# Side-chain substitutions in a minibinder against the caspase-1 CARD

The target was the CARD domain of human caspase-1.

Target sequence: MADKVLKEKRKLFIRSMGEGTINGLLDELLQTRVLNKEEMEKVKRENATVMDKTRALIDSVIPKGAQACQICITYICEEDSYLAGTLGLSA

Starting minibinder sequence: SILEELFRILKHPSLEEVVRAVEVAKEVARNVKDDPEALRQAKELGRDLERLAAKGSLSDEEWKTFKRILRMLYAVQKTVEEEEAAAQ

Backbone model:
């Protein structure tokens, strides 16, 4: 299940995430309504570094369930194959 | 498989693939018919694809919307497949 994948790989996600990908992912999650605008703005406003934003994003998405987590994984696999490879993700 | 087809379309979108995605969404709906929320999602996403397919050409923003719909369909199908496998 995709939420288990995010839980298991949480530290590697935080360590490996890039600024371009975190920004694209935040936009994707807003547009798919996984996050609302308040949630997305809170991630951006309360977290200065890419690592802190990634931590907040991952922790926000996991409780939203397997579909939400799968949207994250599929986005990364399609839009950032280098990151997907680093994380050992398959779509 | 449906998941492989959806991901292939995501990597190489085209107007022909928008039309094909409508048929893939119908197959997703058939596969998830016993999960009412998944069925509702698949049907809504299918209607969104039909609207895009009717346009004949898509703007850059509409291509982004198309890919977003495909990622949502992928998530619906994969989640139900994994729940069914876990129930076996």
């Amino acid at each position: 299940m995709a939420d288990k994948v995010l839980k298991e790989k949480r530290k590697l996600f935080i360590r490996s995430m890039g600024e371009g990908t975190i920004n694209g992912l935040l936009d994707e999650l807003l547009q798919t309504r996984v996050l609302n605008k308040e949630e997305m703005e809170k991630v951006k406003r309360e977290n200065a570094t890419v690592m802190d934003k990634t931590r907040a994003l991952i922790d926000s998405v996991i409780p939203k369930g397997a579909q939400a987590c799968q949207i994250c994984i599929t986005y990364i696999c399609e839009e950032d194959s280098y990151l997907a490879g680093t994380l050992g993700l398959s779509a | 498989s449906i998941l492989e087809e959806l991901f292939r379309i995501l990597k190489h979108p085209s107007l022909e693939e928008v039309v094909r995605a409508v048929e893939v969404a119908k197959e997703v709906a058939r596969n998830v018919k016993d999960d009412p929320e998944a069925l509702r999602q698949a049907k809504e996403l299918g209607r969104d694809l039909e609207r895009l397919a009717a346009k004949g050409s898509l703007s850059d923003e509409e291509w982004k919307t198309f890919k977003r719909i495909l990622r949502m369909l992928y998530a619906v199908q994969k989640t139900v497949e994994e729940e069914e496998a876990a129930a076996q």

All structures, and each verdict on whether a substitution strengthened, weakened or maintained binding, came from computation rather than measurement.

## The target's glutamates and C-terminal end

The first trial made the substitution Lys67Asn in helix 4 of the binder, and predicted binding was far weaker. Lys67 had rested against target Glu78 and formed salt bridges with target Glu78 and Glu79. Asparagine is shorter and neutral, so it probably lacked both the reach and the charge to engage this acidic patch. The variant could not be placed reliably on the target, which left its own contacts unknown. The starting design remained the parent sequence, on which the next trial was built.

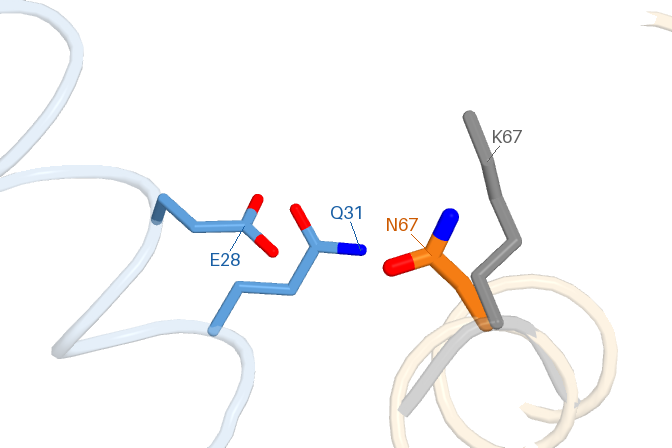
Lys67Asn near target Glu28 and Gln31, with the old binder overlaid on the new pose, the old side chain in gray, the new one in orange and target residues in blue. Here and below, any dashes link polar atoms that lie close in one sampled model; the text counts only contacts that most of the models share.

The second trial combined Gln41Lys, Arg71Val and Tyr74Gln, which together were predicted to destabilize the complex severely. In the parent sequence, Gln41 of helix 3 hydrogen-bonded to target Gln67. Binder Arg71 formed salt bridges with target Glu28, Glu78 and Glu79 while lying against target Thr74 and Tyr75. Binder Tyr74 touched target Gln70 and Ala91 and hydrogen-bonded to the backbone of the latter. No dependable binding mode emerged for the variant. Replacing a long, positive arginine with a small hydrophobe amid glutamates was a plausible cause, but the effect could not be assigned to any one substitution. None was kept.

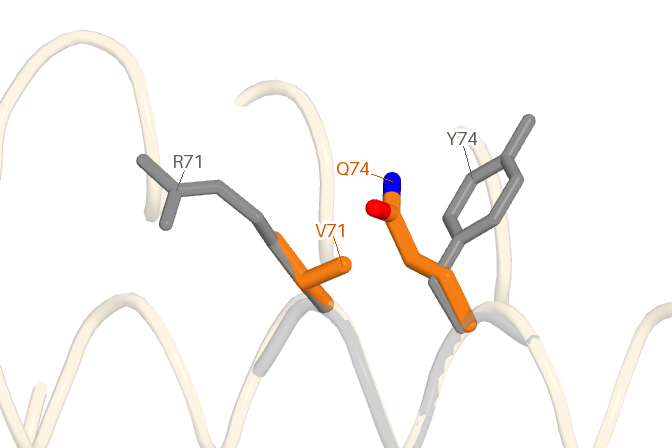
Arg71Val and Tyr74Gln, with the old binder overlaid on the new pose and no target residue near enough to be drawn.

Tyr74Ile, tested alone in the third trial, was expected to reduce affinity and was not retained. Isoleucine is hydrophobic, but it has neither the flat ring of tyrosine nor its hydroxyl. It may therefore have fitted less well against target Gln70 and Ala91, and its side chain could offer no hydrogen bond to the Ala91 backbone. The modelled complex was too uncertain to confirm this reading.

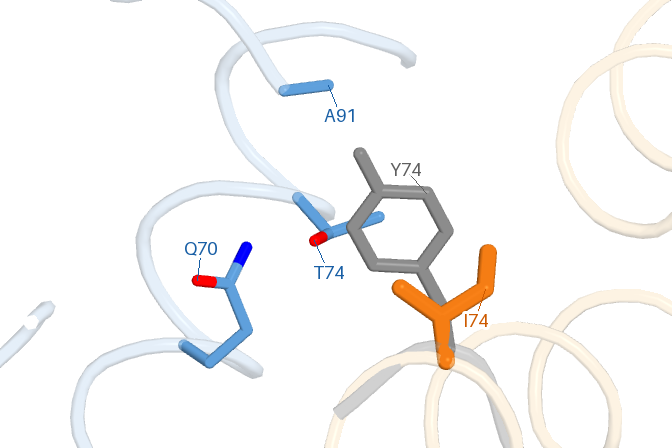
Tyr74Ile in the binder, shown with target Gln70, Thr74 and Ala91.

## Helix 4 and the surface around target Gln67 and Gln70

In the fourth trial, Thr79Arg had a negative predicted effect. Binder Thr79 had only grazed target Ala66 and Gln67, whereas the arginine lay against Gln67 and hydrogen-bonded to it. Elsewhere, binder Arg68 gained a hydrogen bond to target Gln31, and binder Arg71 lost its contact with target Thr74. The long side chain may have nudged the helix out of its earlier fit, a reminder that new hydrogen bonds need not add up to a better interface. The parent sequence stayed as it was.

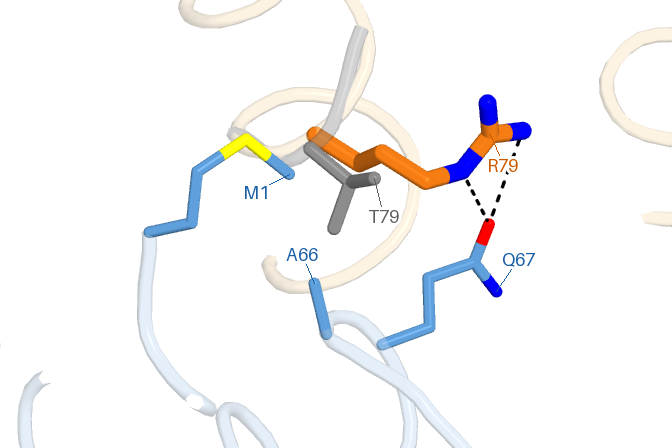
Thr79Arg beside target Met1, Ala66 and Gln67.

The fifth trial, Ile69Val, left predicted binding essentially unchanged. Neither side chain made lasting contact with the target, so removing a methyl group here apparently mattered little. Binder Arg68 came to rest against target Glu28, while binder Tyr74 lost its packing against target Gln70. Ile69 was retained.

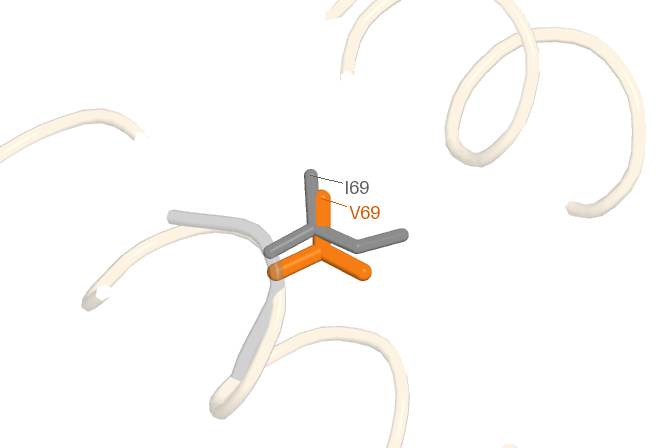
Ile69Val, with no target residue close enough to appear.

The sixth trial introduced Tyr74Trp, which was expected to reduce affinity greatly. With tryptophan in place of the tyrosine that had met target Gln70 and Ala91, the binder had no well-defined position on the target. Tryptophan is aromatic and can donate a hydrogen bond, but it is bulkier and holds its donor in a different place. Taken with the isoleucine result, this suggested that the site depended on the particular shape and hydroxyl of tyrosine, and that being hydrophobic or aromatic was not enough. Tyr74 stayed.

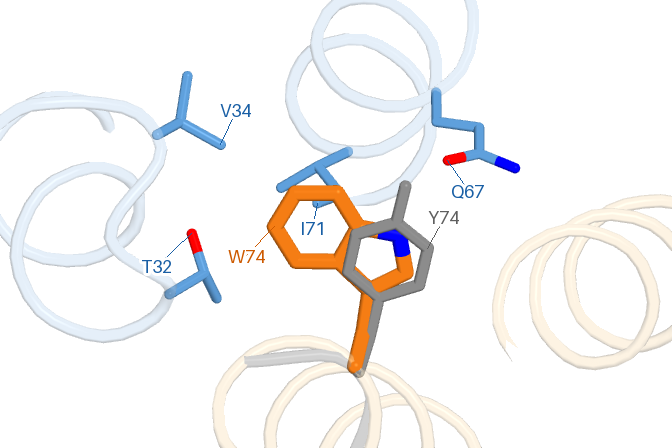
Tyr74Trp with target Thr32, Val34, Gln67 and Ile71, the old binder superimposed on the new pose.

Thr79Val, in the seventh trial, was predicted to stabilize the complex. Where threonine had merely brushed target Ala66 and Gln67, valine packed against them. The two side chains are almost the same size and both branch at the beta carbon, but valine carries a methyl group in place of the hydroxyl. That nonpolar surface probably suited the methyl of Ala66 and the aliphatic stem of Gln67, without the bulk that arginine had brought. The Val79 variant became the parent sequence.

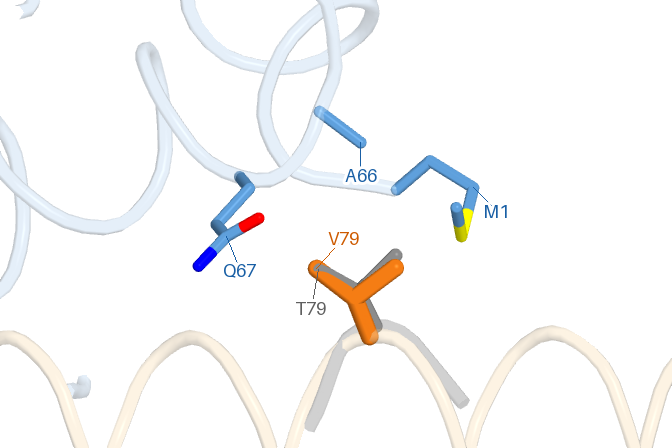
Thr79Val alongside target Met1, Ala66 and Gln67.

## Helix 4 on and off the binding face

With Thr65Gln, the substitution of the eighth trial, predicted binding was stronger. Neither threonine nor glutamine engaged the target steadily. Binder Arg68 gained packing against target Glu28, and binder Leu10 and Lys11 lost theirs against target Glu78, shifts that did not readily explain the result. Glutamine generally favors a helix more than beta-branched threonine does, so it may have steadied the helix that carried most of the interface. The substitution was carried forward.

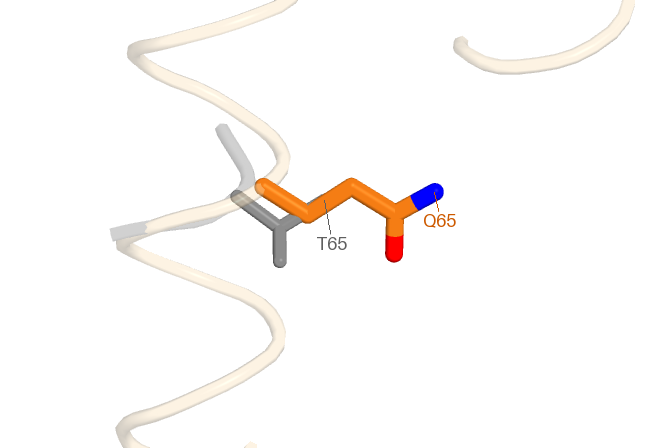
Thr65Gln, with no target residue within drawing distance.

The ninth trial tested Val80Ala, and the predicted effect was slightly positive. Position 80 had no persistent contact with the target before or after. Binder Leu10 regained its packing against target Glu78, while binder Lys78 lost a hydrogen bond to the backbone of target Ala91. Once again a beta-branched residue had given way to a better helix former, which might account for the small gain. Ala80 joined Gln65 and Val79 in the parent sequence.

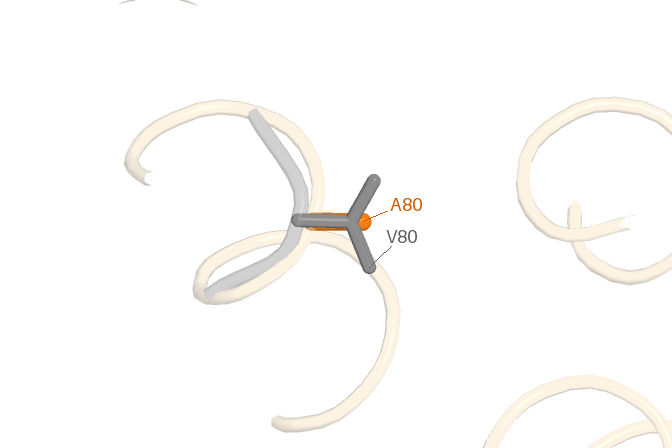
Val80Ala, with no target residue near enough to show.

Gln41Leu, Arg71Val and Met72Asp came together in the tenth trial, and predicted binding was much weaker. The leucine side chain could not reproduce the hydrogen bond from binder Gln41 to target Gln67. Valine could not replace the salt bridges from binder Arg71 to target Glu28, Glu78 and Glu79. Aspartate put a negative charge where binder Met72 had leaned on target Thr32, on a helix facing an already acidic surface. No trustworthy arrangement of the complex was found, and the set was discarded. Arg71Val had also been part of the second trial, but neither combination isolated its effect.

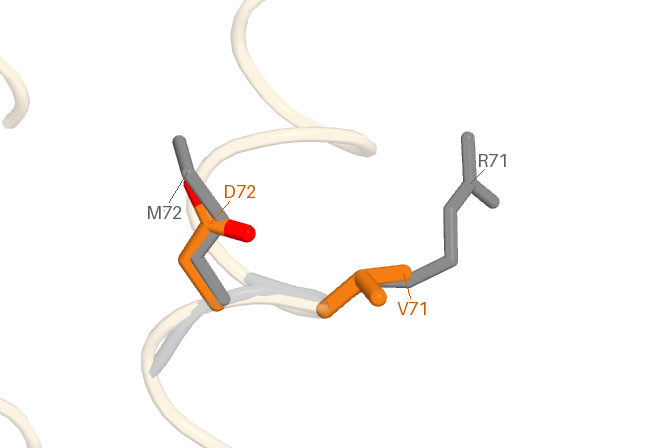
Arg71Val and Met72Asp, with the old binder superimposed on the new pose and no target residue close enough to be drawn.

The eleventh trial made Ile69Leu, Val79Thr and Ala80Val, a set that was expected to reduce affinity. The last two restored starting residues. Thr79 touched target Gln67 but lacked the packing against target Ala66 that valine had provided, while positions 69 and 80 still had no steady partner on the target. Binder Lys78 recovered its hydrogen bond to the backbone of target Ala91, and binder Leu10 lost contact with target Glu78. The outcome agreed with the earlier trials at positions 79 and 80, although a contribution from Leu69 could not be excluded. The parent sequence was unchanged.

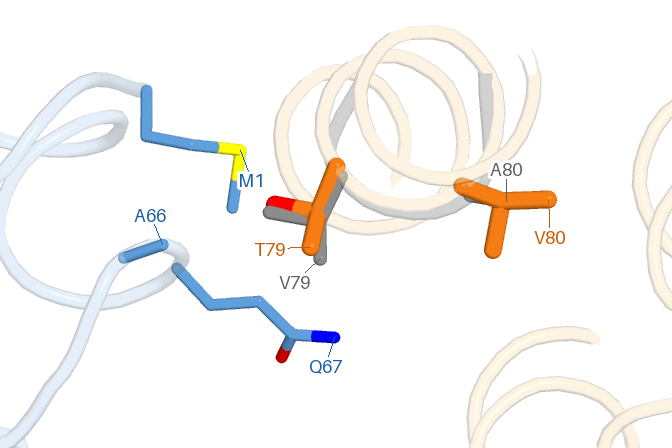
Val79Thr and Ala80Val with target Met1, Ala66 and Gln67.

## The scaffold around the interface

In the twelfth trial, Asn31Ser in helix 2 was combined with Lys43Arg and Arg47Glu in helix 3, and the set was expected to enhance affinity slightly. None of these positions held a steady contact with the target in either design, so the contacts offered no explanation. An indirect effect on the binder's fold or surface charge was possible, but no single substitution could be credited. All three entered the parent sequence.

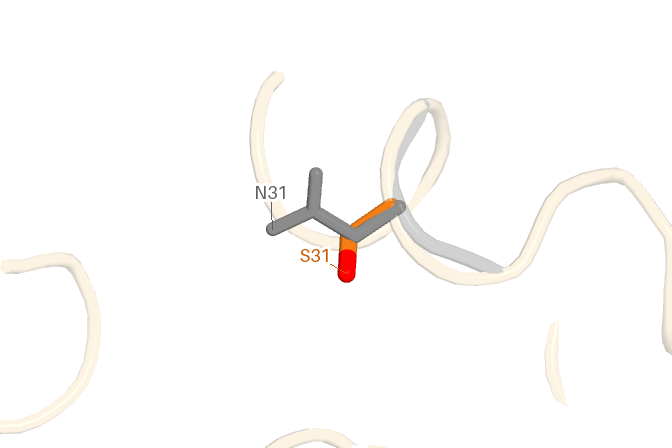
Asn31Ser, with no target residue close enough to be included.

The predicted effect of His12Asn, in the thirteenth trial, was about neutral. This binder loop position did not engage the target consistently with either side chain. Binder Lys67 lost its packing against target Glu78, though not its salt bridges, apparently at little cost. His12 was kept.

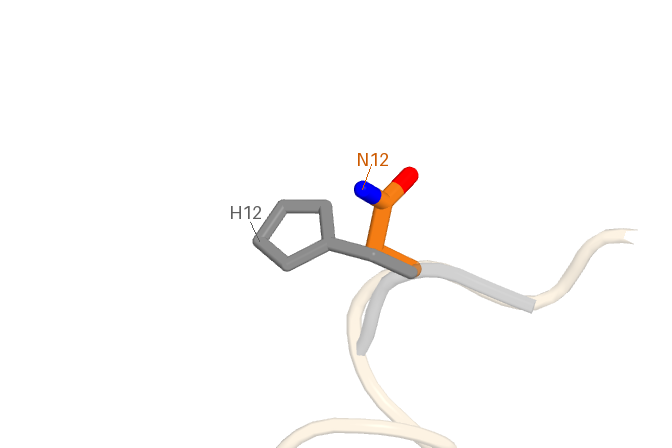
His12Asn, with no target residue near enough to appear.

## The surfaces at target Thr32 and Met1

The fourteenth trial, Met72Thr, was predicted to leave the stability of the complex about the same. Methionine had packed against target Thr32, whereas the shorter threonine only skimmed target Thr32, Gln67 and Ile71. Target Gln67 lost its hydrogen bond with binder Gln41 and its packing with binder Ala75, while binder Glu82 gained a hydrogen bond to the backbone of target Met1. The gain may have offset the losses, or the lost contacts may have contributed little. The parent sequence retained Met72.

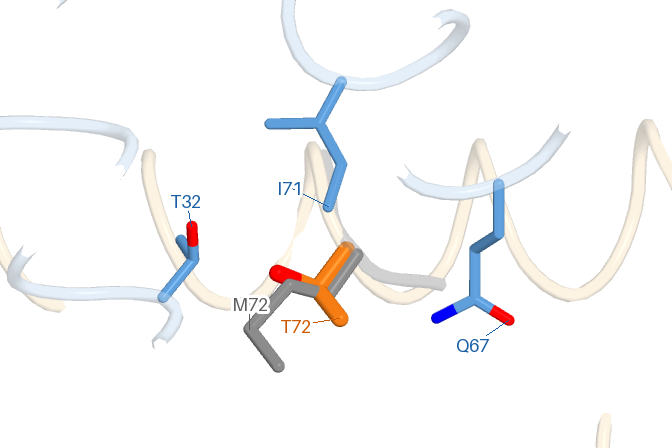
Met72Thr with target Thr32, Gln67 and Ile71.

Glu82Tyr, in the fifteenth trial, was predicted to destabilize the complex greatly. Binder Glu82 had rested against target Met1, and the tyrosine variant yielded no reliable model of the complex. That modest contact alone did not explain so large an effect. A rigid ring may have crowded this edge of the interface, or the lost charge may have mattered to the binder's own helix. The substitution was dropped.

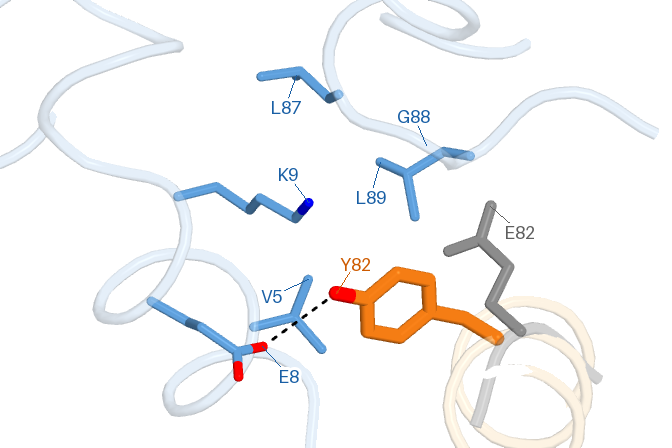
Glu82Tyr with target Val5, Glu8, Lys9, Leu87, Gly88 and Leu89, the old binder overlaid on the new pose.

## The whole interface

The best design was the one from the twelfth trial, carrying Asn31Ser, Lys43Arg, Arg47Glu, Thr65Gln, Thr79Val and Val80Ala. Its predicted binding was far stronger than that of the starting design, and its interface was modelled with confidence.

Final sequence: SILEELFRILKHPSLEEVVRAVEVAKEVARSVKDDPEALRQARELGEDLERLAAKGSLSDEEWKQFKRILRMLYAVQKVAEEEEAAAQ

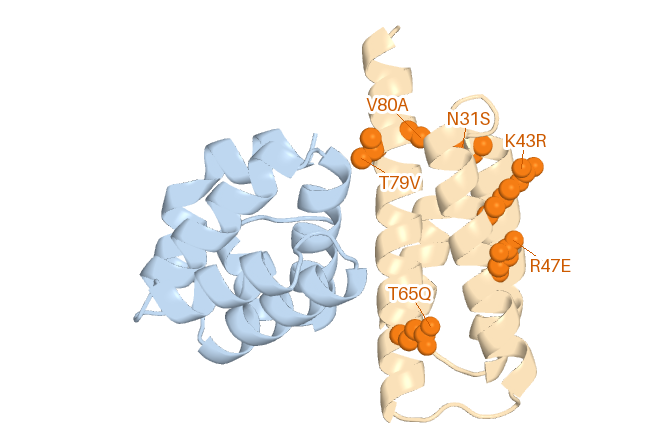
The final complex, with the target in pale blue, the binder in pale orange and the side chains that differ from the start as orange spheres.

The predictions favored a helix that presented long, positive side chains to the target's acidic patch: binder Lys67 toward Glu78 and Glu79, and binder Arg71 toward those residues and Glu28. Only Lys67 was tested alone. They also favored tyrosine at binder position 74, against target Gln70, Thr74 and Ala91, a compact nonpolar valine at 79, against target Ala66 and Gln67, and glutamate over tyrosine at 82, beside target Met1.

Around these positions, binder Phe7, Leu10, Arg68, Ala75 and Lys78 supplied packing that was never tested by substitution. The hydrogen bond of binder Gln41 and the packing of binder Met72 appeared less critical, since Met72Thr gave them up with little predicted change. Away from direct contact, the predictions preferred the helix formers glutamine at 65 and alanine at 80 to the original beta-branched residues.

The changes to avoid, by these predictions, were a short neutral residue at 67, isoleucine or tryptophan at 74, arginine at 79, tyrosine at 82, and combinations that removed Arg71 along with other interface residues.